User: How can a binder cover a mostly helical surface where exposed nonpolar side chains lie between charged ones, without burying a charge that has no partner? The target is a GYD domain-containing protein from an Anaerolineae bacterium, and the binder is a 91-residue minibinder.

Target sequence: MTRYFVQGTYTAEGVKRLIKDGGSGRQESASQLFAAAGGSLECLYFSSVGPSYYIIIDMPDKESAMAIAATGVVNGTITVDQVVELLTPVEMDEAIKKTPLYHSLEK

Starting binder: SELEYIIDFMFKAAKTKRLRKLIRKILKGQKKKYKKILKSASASELSPSERAYMNDFIVVASKYIDKYAKDDEDDDEDDEELDEIVAKVTN

Here is the predicted structure of the unmutated complex.
């Protein structure tokens, strides 16, 4: 499992759906969707000033994350503006140990 | 079309039969919804671009739904769970 940050925007149709479902209803349906896709939804936030959404998801790979996010694109409810693989601080420590520079300093 | 590119990407990016089956069910649900809208009394309120998009979606989605039909044959245990999830995200 790898963690991905996804940021995007609701279309006019997407906002109509969001109003109908509510923020908590959208969280529930999105959580079930990502679970069915073999991952999980860690969190969902909405912009207080615009139609933006922000999620962190766990997926087996980036392609699977993008494939599921694209369902909202083709349904005409969202855009996907950014997809970023994330590391925790501990994961960043592990990544650093793999660089040649780190090994030269670890004496 | 751009829609065909995106849908083709979705199926190629989905590395498991379960994920392709989930995507296929989502497209089926959305196709059914667009067909209902296009037949409804409110269809006259659609802009030309909205109507063109819905018709293009129906054509392209039908092509890929049929292309990946085999993925449904091997895993019956998930069908009811996926149908419930798809209903929630399509409505």
């Amino acid at each position: 499992m790898t963690r991905y940050f996804v940021q995007g925007t609701y279309t006019a149709e997407g906002v109509k759906r969001l109003i109908k479902d509510g923020g908590s209803g959208r969280q529930e349906s999105a959580s079930q969707l990502f679970a069915a896709a073999g991952g999980s939804l860690e969190c969902l936030y909405f912009s207080s000033v615009g139609p933006s959404y922000y999620i962190i998801i766990d997926m087996p790979d980036k392609e699977s994350a993008m494939a599921i996010a694209a369902t909202g694109v083709v349904n005409g409810t969202i855009t996907v503006d950014q997809v970023v693989e994330l590391l925790t601080p501990v994961e960043m420590d592990e990544a650093i140990k793999k660089t040649p520079l780190y090994h030269s300093l670890e004496k | 079309s751009e829609l065909e590119y995106i849908i083709d990407f979705m199926f190629k990016a989905a590395k498991t039969k379960r994920l392709r089956k989930l995507i296929r069910k989502i497209l089926k649900g959305q196709k059914k919804k667009y067909k209902k809208i296009l037949k409804s009394a409110s269809a006259s309120e659609l802009s030309p671009s909205e109507r063109a998009y819905m018709n293009d979606f129906i054509v392209v989605a039908s092509k890929y739904i049929d292309k990946y039909a085999k993925d449904d044959e091997d895993d019956d245990e998930d069908d009811e769970e996926l149908d419930e999830i798809v209903a929630k995200v399509t409505n």

Reply: The starting design meets target Ala70, Thr71 and Val74 with Met10 of helix 1, and target Leu33, Ala36 and Ala37 with Leu22 of helix 2. Around these nonpolar contacts, binder Lys15 pairs with target Glu63, while helix 5 hydrogen-bonds to target Gln32 and Arg17. All structures and outcomes here are computed, with no experimental measurement behind them.

User: With that design as the reference, what do I6Y, R18Y, L82Y and K88A do?

Reply: Predicted binding is greatly reduced. Ala88 reaches target Ser29 through its backbone but lacks the lysine's hydrogen bond and packing with Gln32. Binder position 6 shifts from target Val74 to Val73, and Tyr82 finds no steady partner. No single replacement can be blamed.

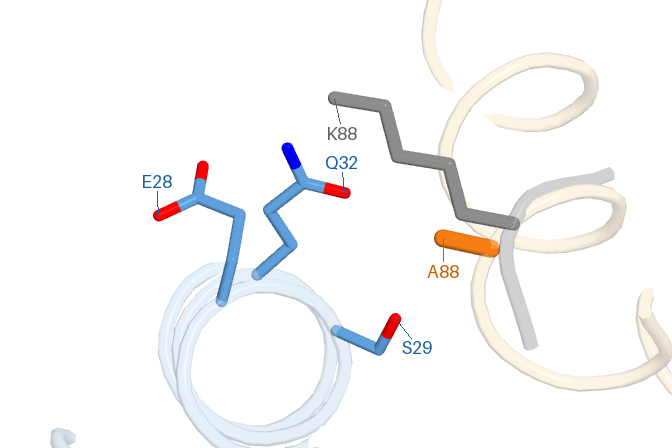
K88A near target Glu28, Ser29 and Gln32, with the old side chain gray, the new one orange and target residues blue. The close-ups each come from a single predicted structure, whose polar contacts are dashed; the text goes by what most predictions agree on, which may be fewer bonds.

User: What about L3I with I85Q?

Reply: The modelled interaction gets weaker. Ile85 in helix 5 rests against target Gln32 and Leu33, whereas the polar glutamine makes no lasting contact. In helix 1, Ile3 only grazes target Val74, so lost nonpolar packing is a plausible cause.

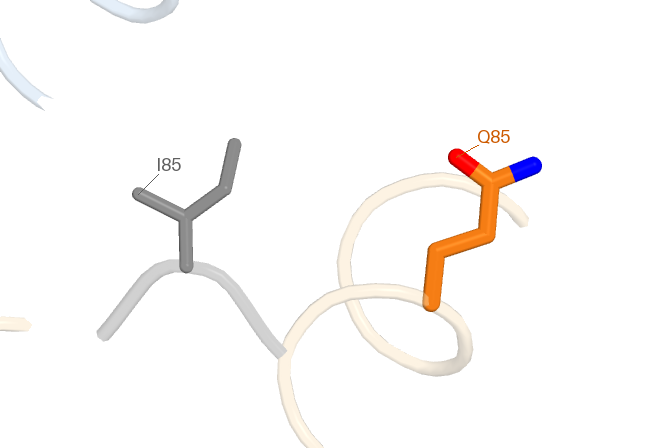
I85Q, with the old binder laid onto the new pose and no target residue near enough to draw.

User: And I7P, L22Y, I26L and I85P?

Reply: This variant is computed to be strongly unfavorable, with no reliable placement on the target. Prolines probably disrupt binder helices 1 and 5, and tyrosine may crowd the leucine's site at target Leu33, Ala36 and Ala37.

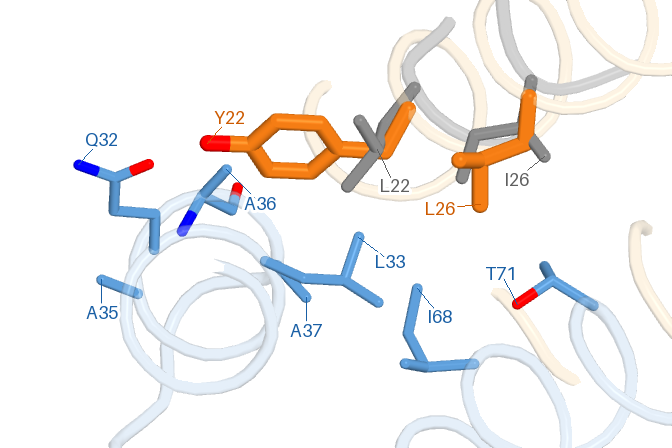
L22Y and I26L laid onto the reference pose, near target Leu33, Ala36, Ala37 and Thr71.

User: How do A13S, L19M, Y34F and T90W fare?

Reply: They reduce predicted binding. Binder position 90 trades its backbone hydrogen bond to target Arg17 for packing on Asn75, and Phe34 lacks the hydroxyl that bonds to that asparagine's backbone. Binder Met19 keeps target Ser64 and Ile68 but loses Ala37. Their separate effects are unresolved.

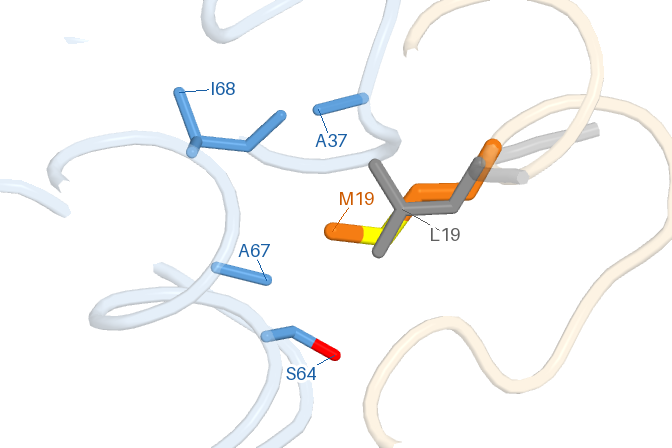
L19M beside target Ala37, Ser64, Ala67 and Ile68.

User: What follows from I26R, Q30N, Y53D and K88G?

Reply: The modelled interaction gets much weaker, and the bound arrangement is uncertain. A charge replaces the binder isoleucine lying against target Thr71, while the side chains that hydrogen-bond to target Gln32 and the Val74 backbone disappear. Any of these could contribute.

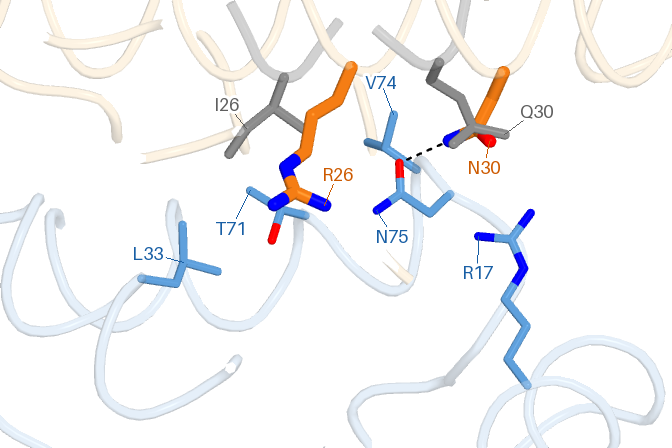
Q30N and I26R near target Arg17, Leu33, Thr71, Val74 and Asn75.

User: What happens with E50R and Y53F?

Reply: Predicted binding is essentially unchanged, so the reference stays. In helix 4, Arg50 gains packing against target Glu13, while Phe53 loses the hydrogen bond to the target's Val74 backbone and only brushes the surface. Gains and losses may cancel.

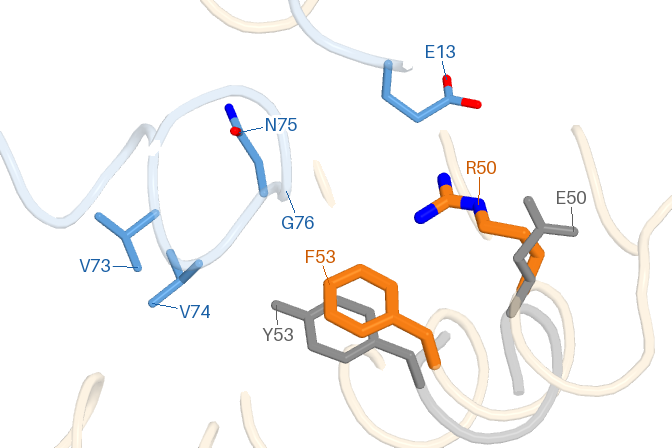
Y53F and E50R near target Glu13, Val74, Asn75 and Gly76.

User: And I23T with T90Q?

Reply: The pair is computed to be very unfavorable. Thr23 in helix 2 loses faint contacts with target Ala67 and Thr71, and binder Gln90 loses the backbone hydrogen bond to target Arg17. These modest changes do not fully explain so large a drop.

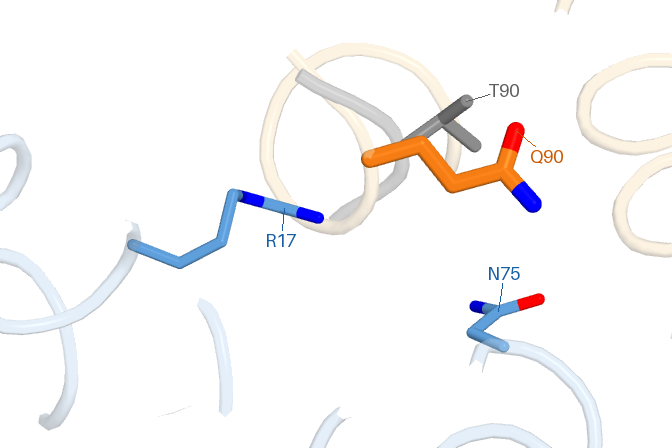
T90Q beside target Arg17 and Asn75.

User: What do L19M, Q30N, Y34F and T90V do together?

Reply: Predicted binding is improved, and this variant becomes the reference. In helix 2, Asn30 and Phe34 both lie against target Asn75, and Met19 against target Ser64 and Ile68. Binder Phe9 and Met10 gain contact with target Ala67, and Phe9 also with target Glu63, although binder Lys15 loses its salt bridge there.

L19M and Y34F also occur in the weaker variant containing T90W, so the accompanying replacements matter. Unlike tryptophan, binder Val90 preserves the backbone hydrogen bond to target Arg17, which may be part of the difference.

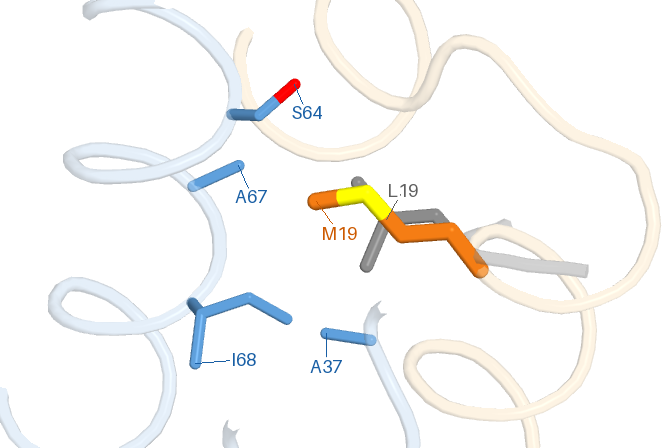
L19M among target Ala37, Ser64, Ala67 and Ile68.

User: From this reference, what about L3N, M10R, L22I and Y53K?

Reply: Predicted binding falls sharply. Binder Arg10 hydrogen-bonds to target Thr71 and the Ala67 backbone, but burying its charge in a largely nonpolar patch probably costs more than those bonds return. Binder Asn3 and Lys53 also let go of target Val74, and Ile22 of target Leu33.

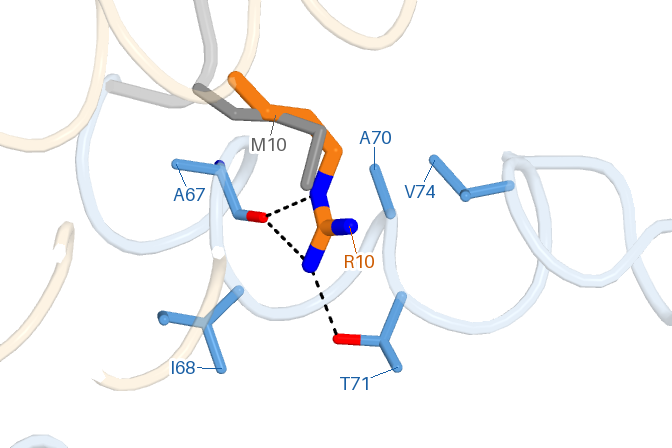
M10R near target Ala67, Ala70, Thr71 and Val74.

User: How about L22I, L27K, F57G and N91D?

Reply: The modelled interaction becomes far weaker, with no dependable pose to inspect. Gly57 removes a binder ring that covers target Val74 and may loosen helix 4, while binder Lys27 could bring a charge near the same valine.

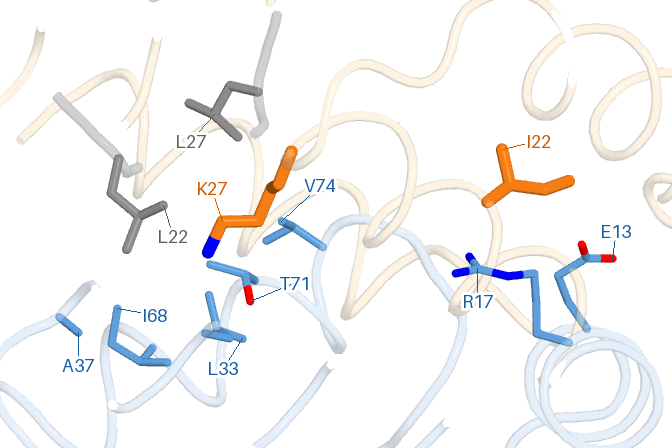
L22I and L27K laid onto the reference pose, near target Leu33, Ala37, Thr71 and Val74.

User: What comes of F57L and V89S?

Reply: Predicted binding stays about level, and neither replacement is kept. Binder Leu57 only skims target Val74. Ser89 in helix 5 loses packing on target Leu33 but retains its backbone hydrogen bond to Arg17, an interaction that needs no particular side chain.

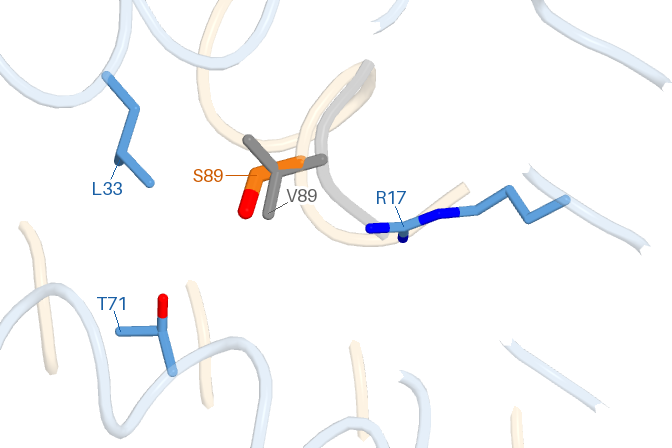
V89S near target Arg17, Leu33 and Thr71.

User: And M10W, L22W, F57N and V89H?

Reply: These are computed to be highly unfavorable, and no trustworthy complex emerges. Binder Met10 and Leu22 fit against small target residues such as Ala70 and Ala37, respectively. Rigid tryptophan rings may hold those closely packed helices apart, though the other replacements could also contribute.

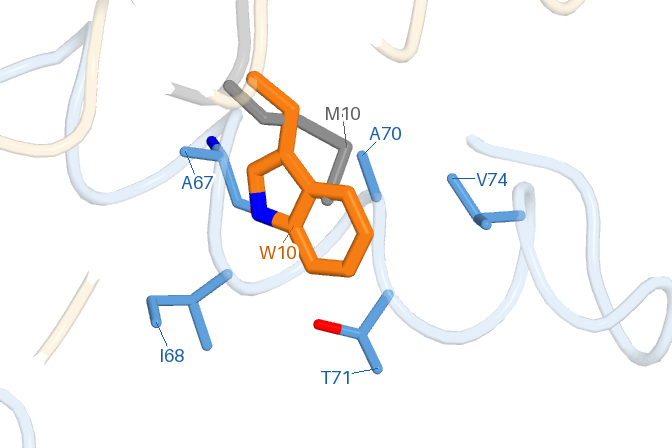
M10W beside target Ala67, Ala70, Thr71 and Val74.

User: What is the effect of L3I with M10V?

Reply: Predicted binding is reduced. Binder Met10 spans target Ala67, Ala70, Thr71 and Val74, whereas the short, branched valine reaches only Ala70. Binder Ile3 also falls away from target Val74, suggesting that helix 1 needs side chains with enough reach.

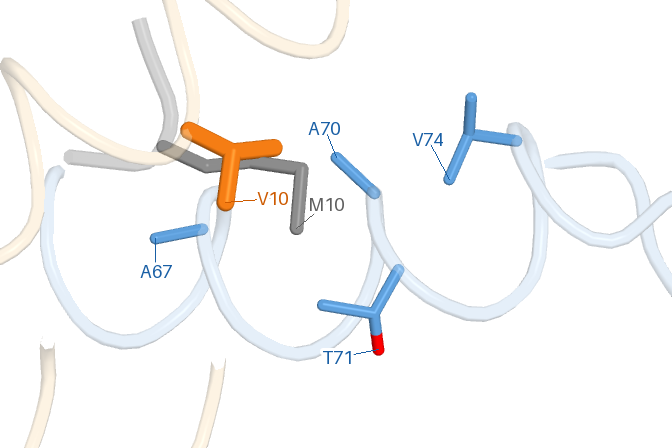
M10V beside target Ala67, Ala70, Thr71 and Val74.

User: And I6V with L82Y?

Reply: The modelled interaction weakens. Binder Val6 still meets target Val74, and Tyr82 in helix 5 gains a hydrogen bond to the target's Ala36 backbone. However, binder Phe9 and Met10 lose target Ala67, which may outweigh that bond.

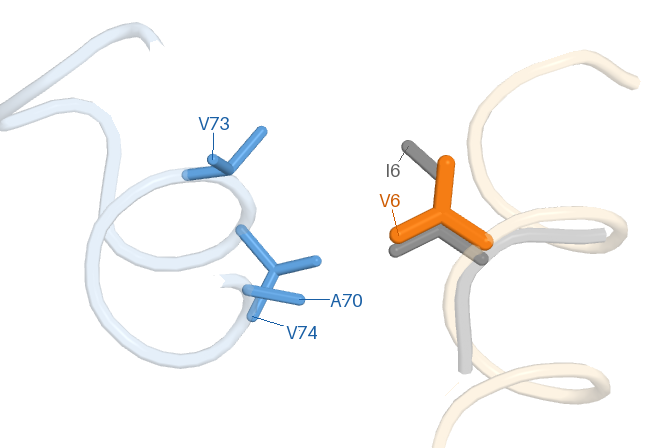
I6V near target Ala70, Val73 and Val74.

User: What do A13T and Y53W do?

Reply: They greatly reduce predicted binding. Binder Trp53 lies on target Val74 and Gly76 but forfeits the tyrosine's hydrogen bonds to the Val73 and Val74 backbone. Binder Thr13 still touches target Glu63, yet its neighbors Phe9 and Met10 lose target Ala67. The added bulk may shift how helix 1 sits.

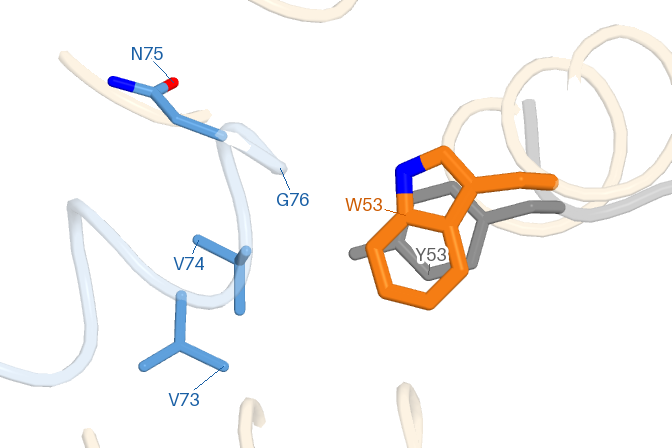
Y53W beside target Val73, Val74, Asn75 and Gly76.

User: How do E50R and Y53F fare on the current reference?

Reply: The modelled interaction gets stronger, and both replacements enter the reference. Where binder Glu50 has no steady contact, arginine forms a salt bridge with target Glu13. Binder Phe53 exchanges hydrogen bonds for packing on target Asn75 and Gly76, and binder Lys15 regains its salt bridge to target Glu63.

On the starting design, this pair produces neither the Glu13 salt bridge nor firm ring packing. Its benefit seems to depend on the replacements already carried forward.

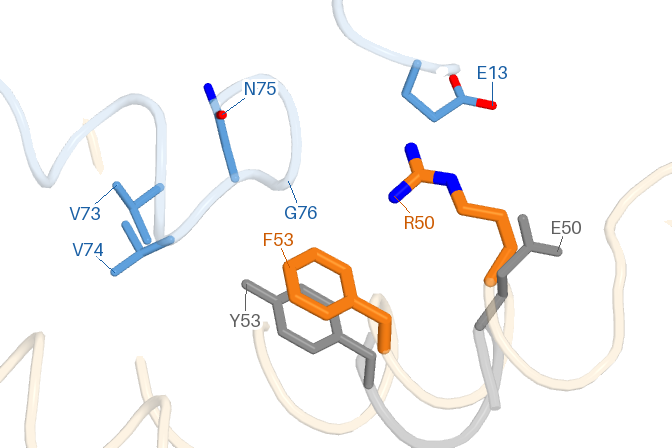
Y53F and E50R near target Glu13, Val74, Asn75 and Gly76.

User: What about F9Y, I26E, R50Q and K88V?

Reply: The combination is computed to be strongly unfavorable, leaving the binder's placement unresolved. It removes the positive charges that pair with target Glu13 and Glu28. It also adds a carboxylate where binder Ile26 meets target Thr71, and a hydroxyl to the ring covering target Met66. Each is a possible cost.

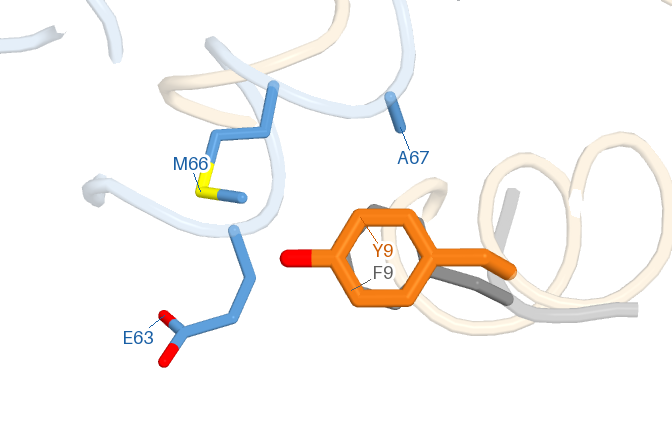
F9Y laid onto the reference pose, near target Glu63, Met66 and Ala67.

User: And L3Y with N91M?

Reply: Predicted binding is reduced. Binder Tyr3 keeps contact with target Val74, and the terminal Met91, like the asparagine, hardly reaches target Arg17. These local contacts explain little, though binder Lys15 does lose its salt bridge to target Glu63.

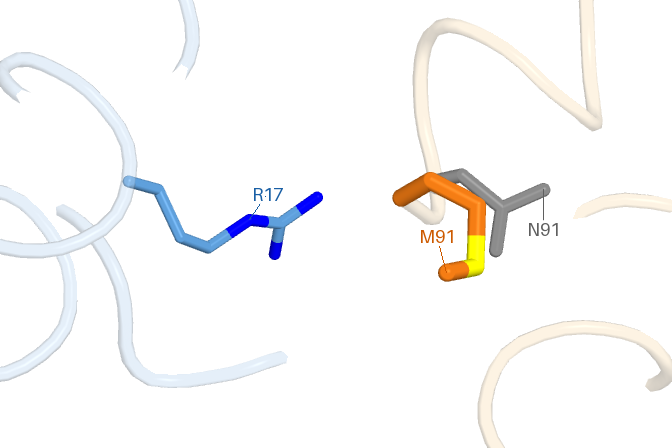
N91M near target Arg17.

User: Which design is best overall, and what does this target want?

Reply: The best carries L19M, Q30N, Y34F, E50R, Y53F and T90V, and its predicted binding is much improved over the start.

Final binder: SELEYIIDFMFKAAKTKRMRKLIRKILKGNKKKFKKILKSASASELSPSRRAFMNDFIVVASKYIDKYAKDDEDDDEDDEELDEIVAKVVN

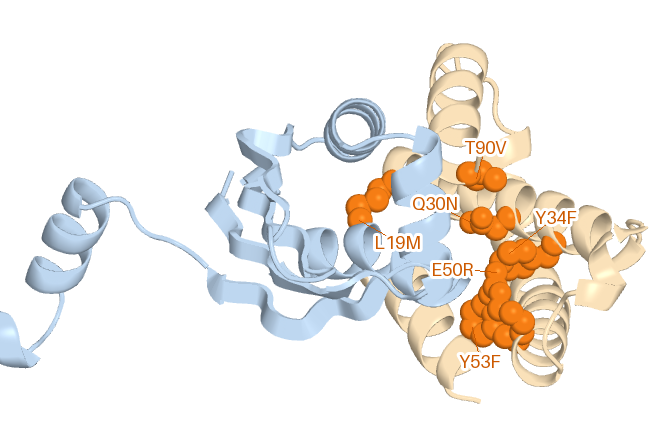
The final complex, with the target pale blue, the binder pale orange and side chains that differ from the start as orange spheres.

The predictions favor a nonpolar center with closely fitting side chains. Binder Phe9 and the long, flexible Met10 cover the target helix around Ala67, while binder Leu3, Ile6, Ile7 and Phe57 gather around target Val74. Helix 2 supplies Met19, Leu22 and Ile26 for target Ile68, Leu33 and Thr71, respectively, and binder Asn30, Phe34 and Phe53 surround target Asn75.

At the rim, they favor positive side chains at binder positions 15, 50 and 88, facing target Asp61 and Glu63, Glu13, and Glu28, respectively, with the backbone at positions 89 and 90 available to target Arg17. Since replacements come in groups, individual preferences remain inferences. The predictions argue against charges at binder positions 10 and 26, bulky rings at 10 and 22, a short side chain at 10, and proline or glycine within the contacting helices.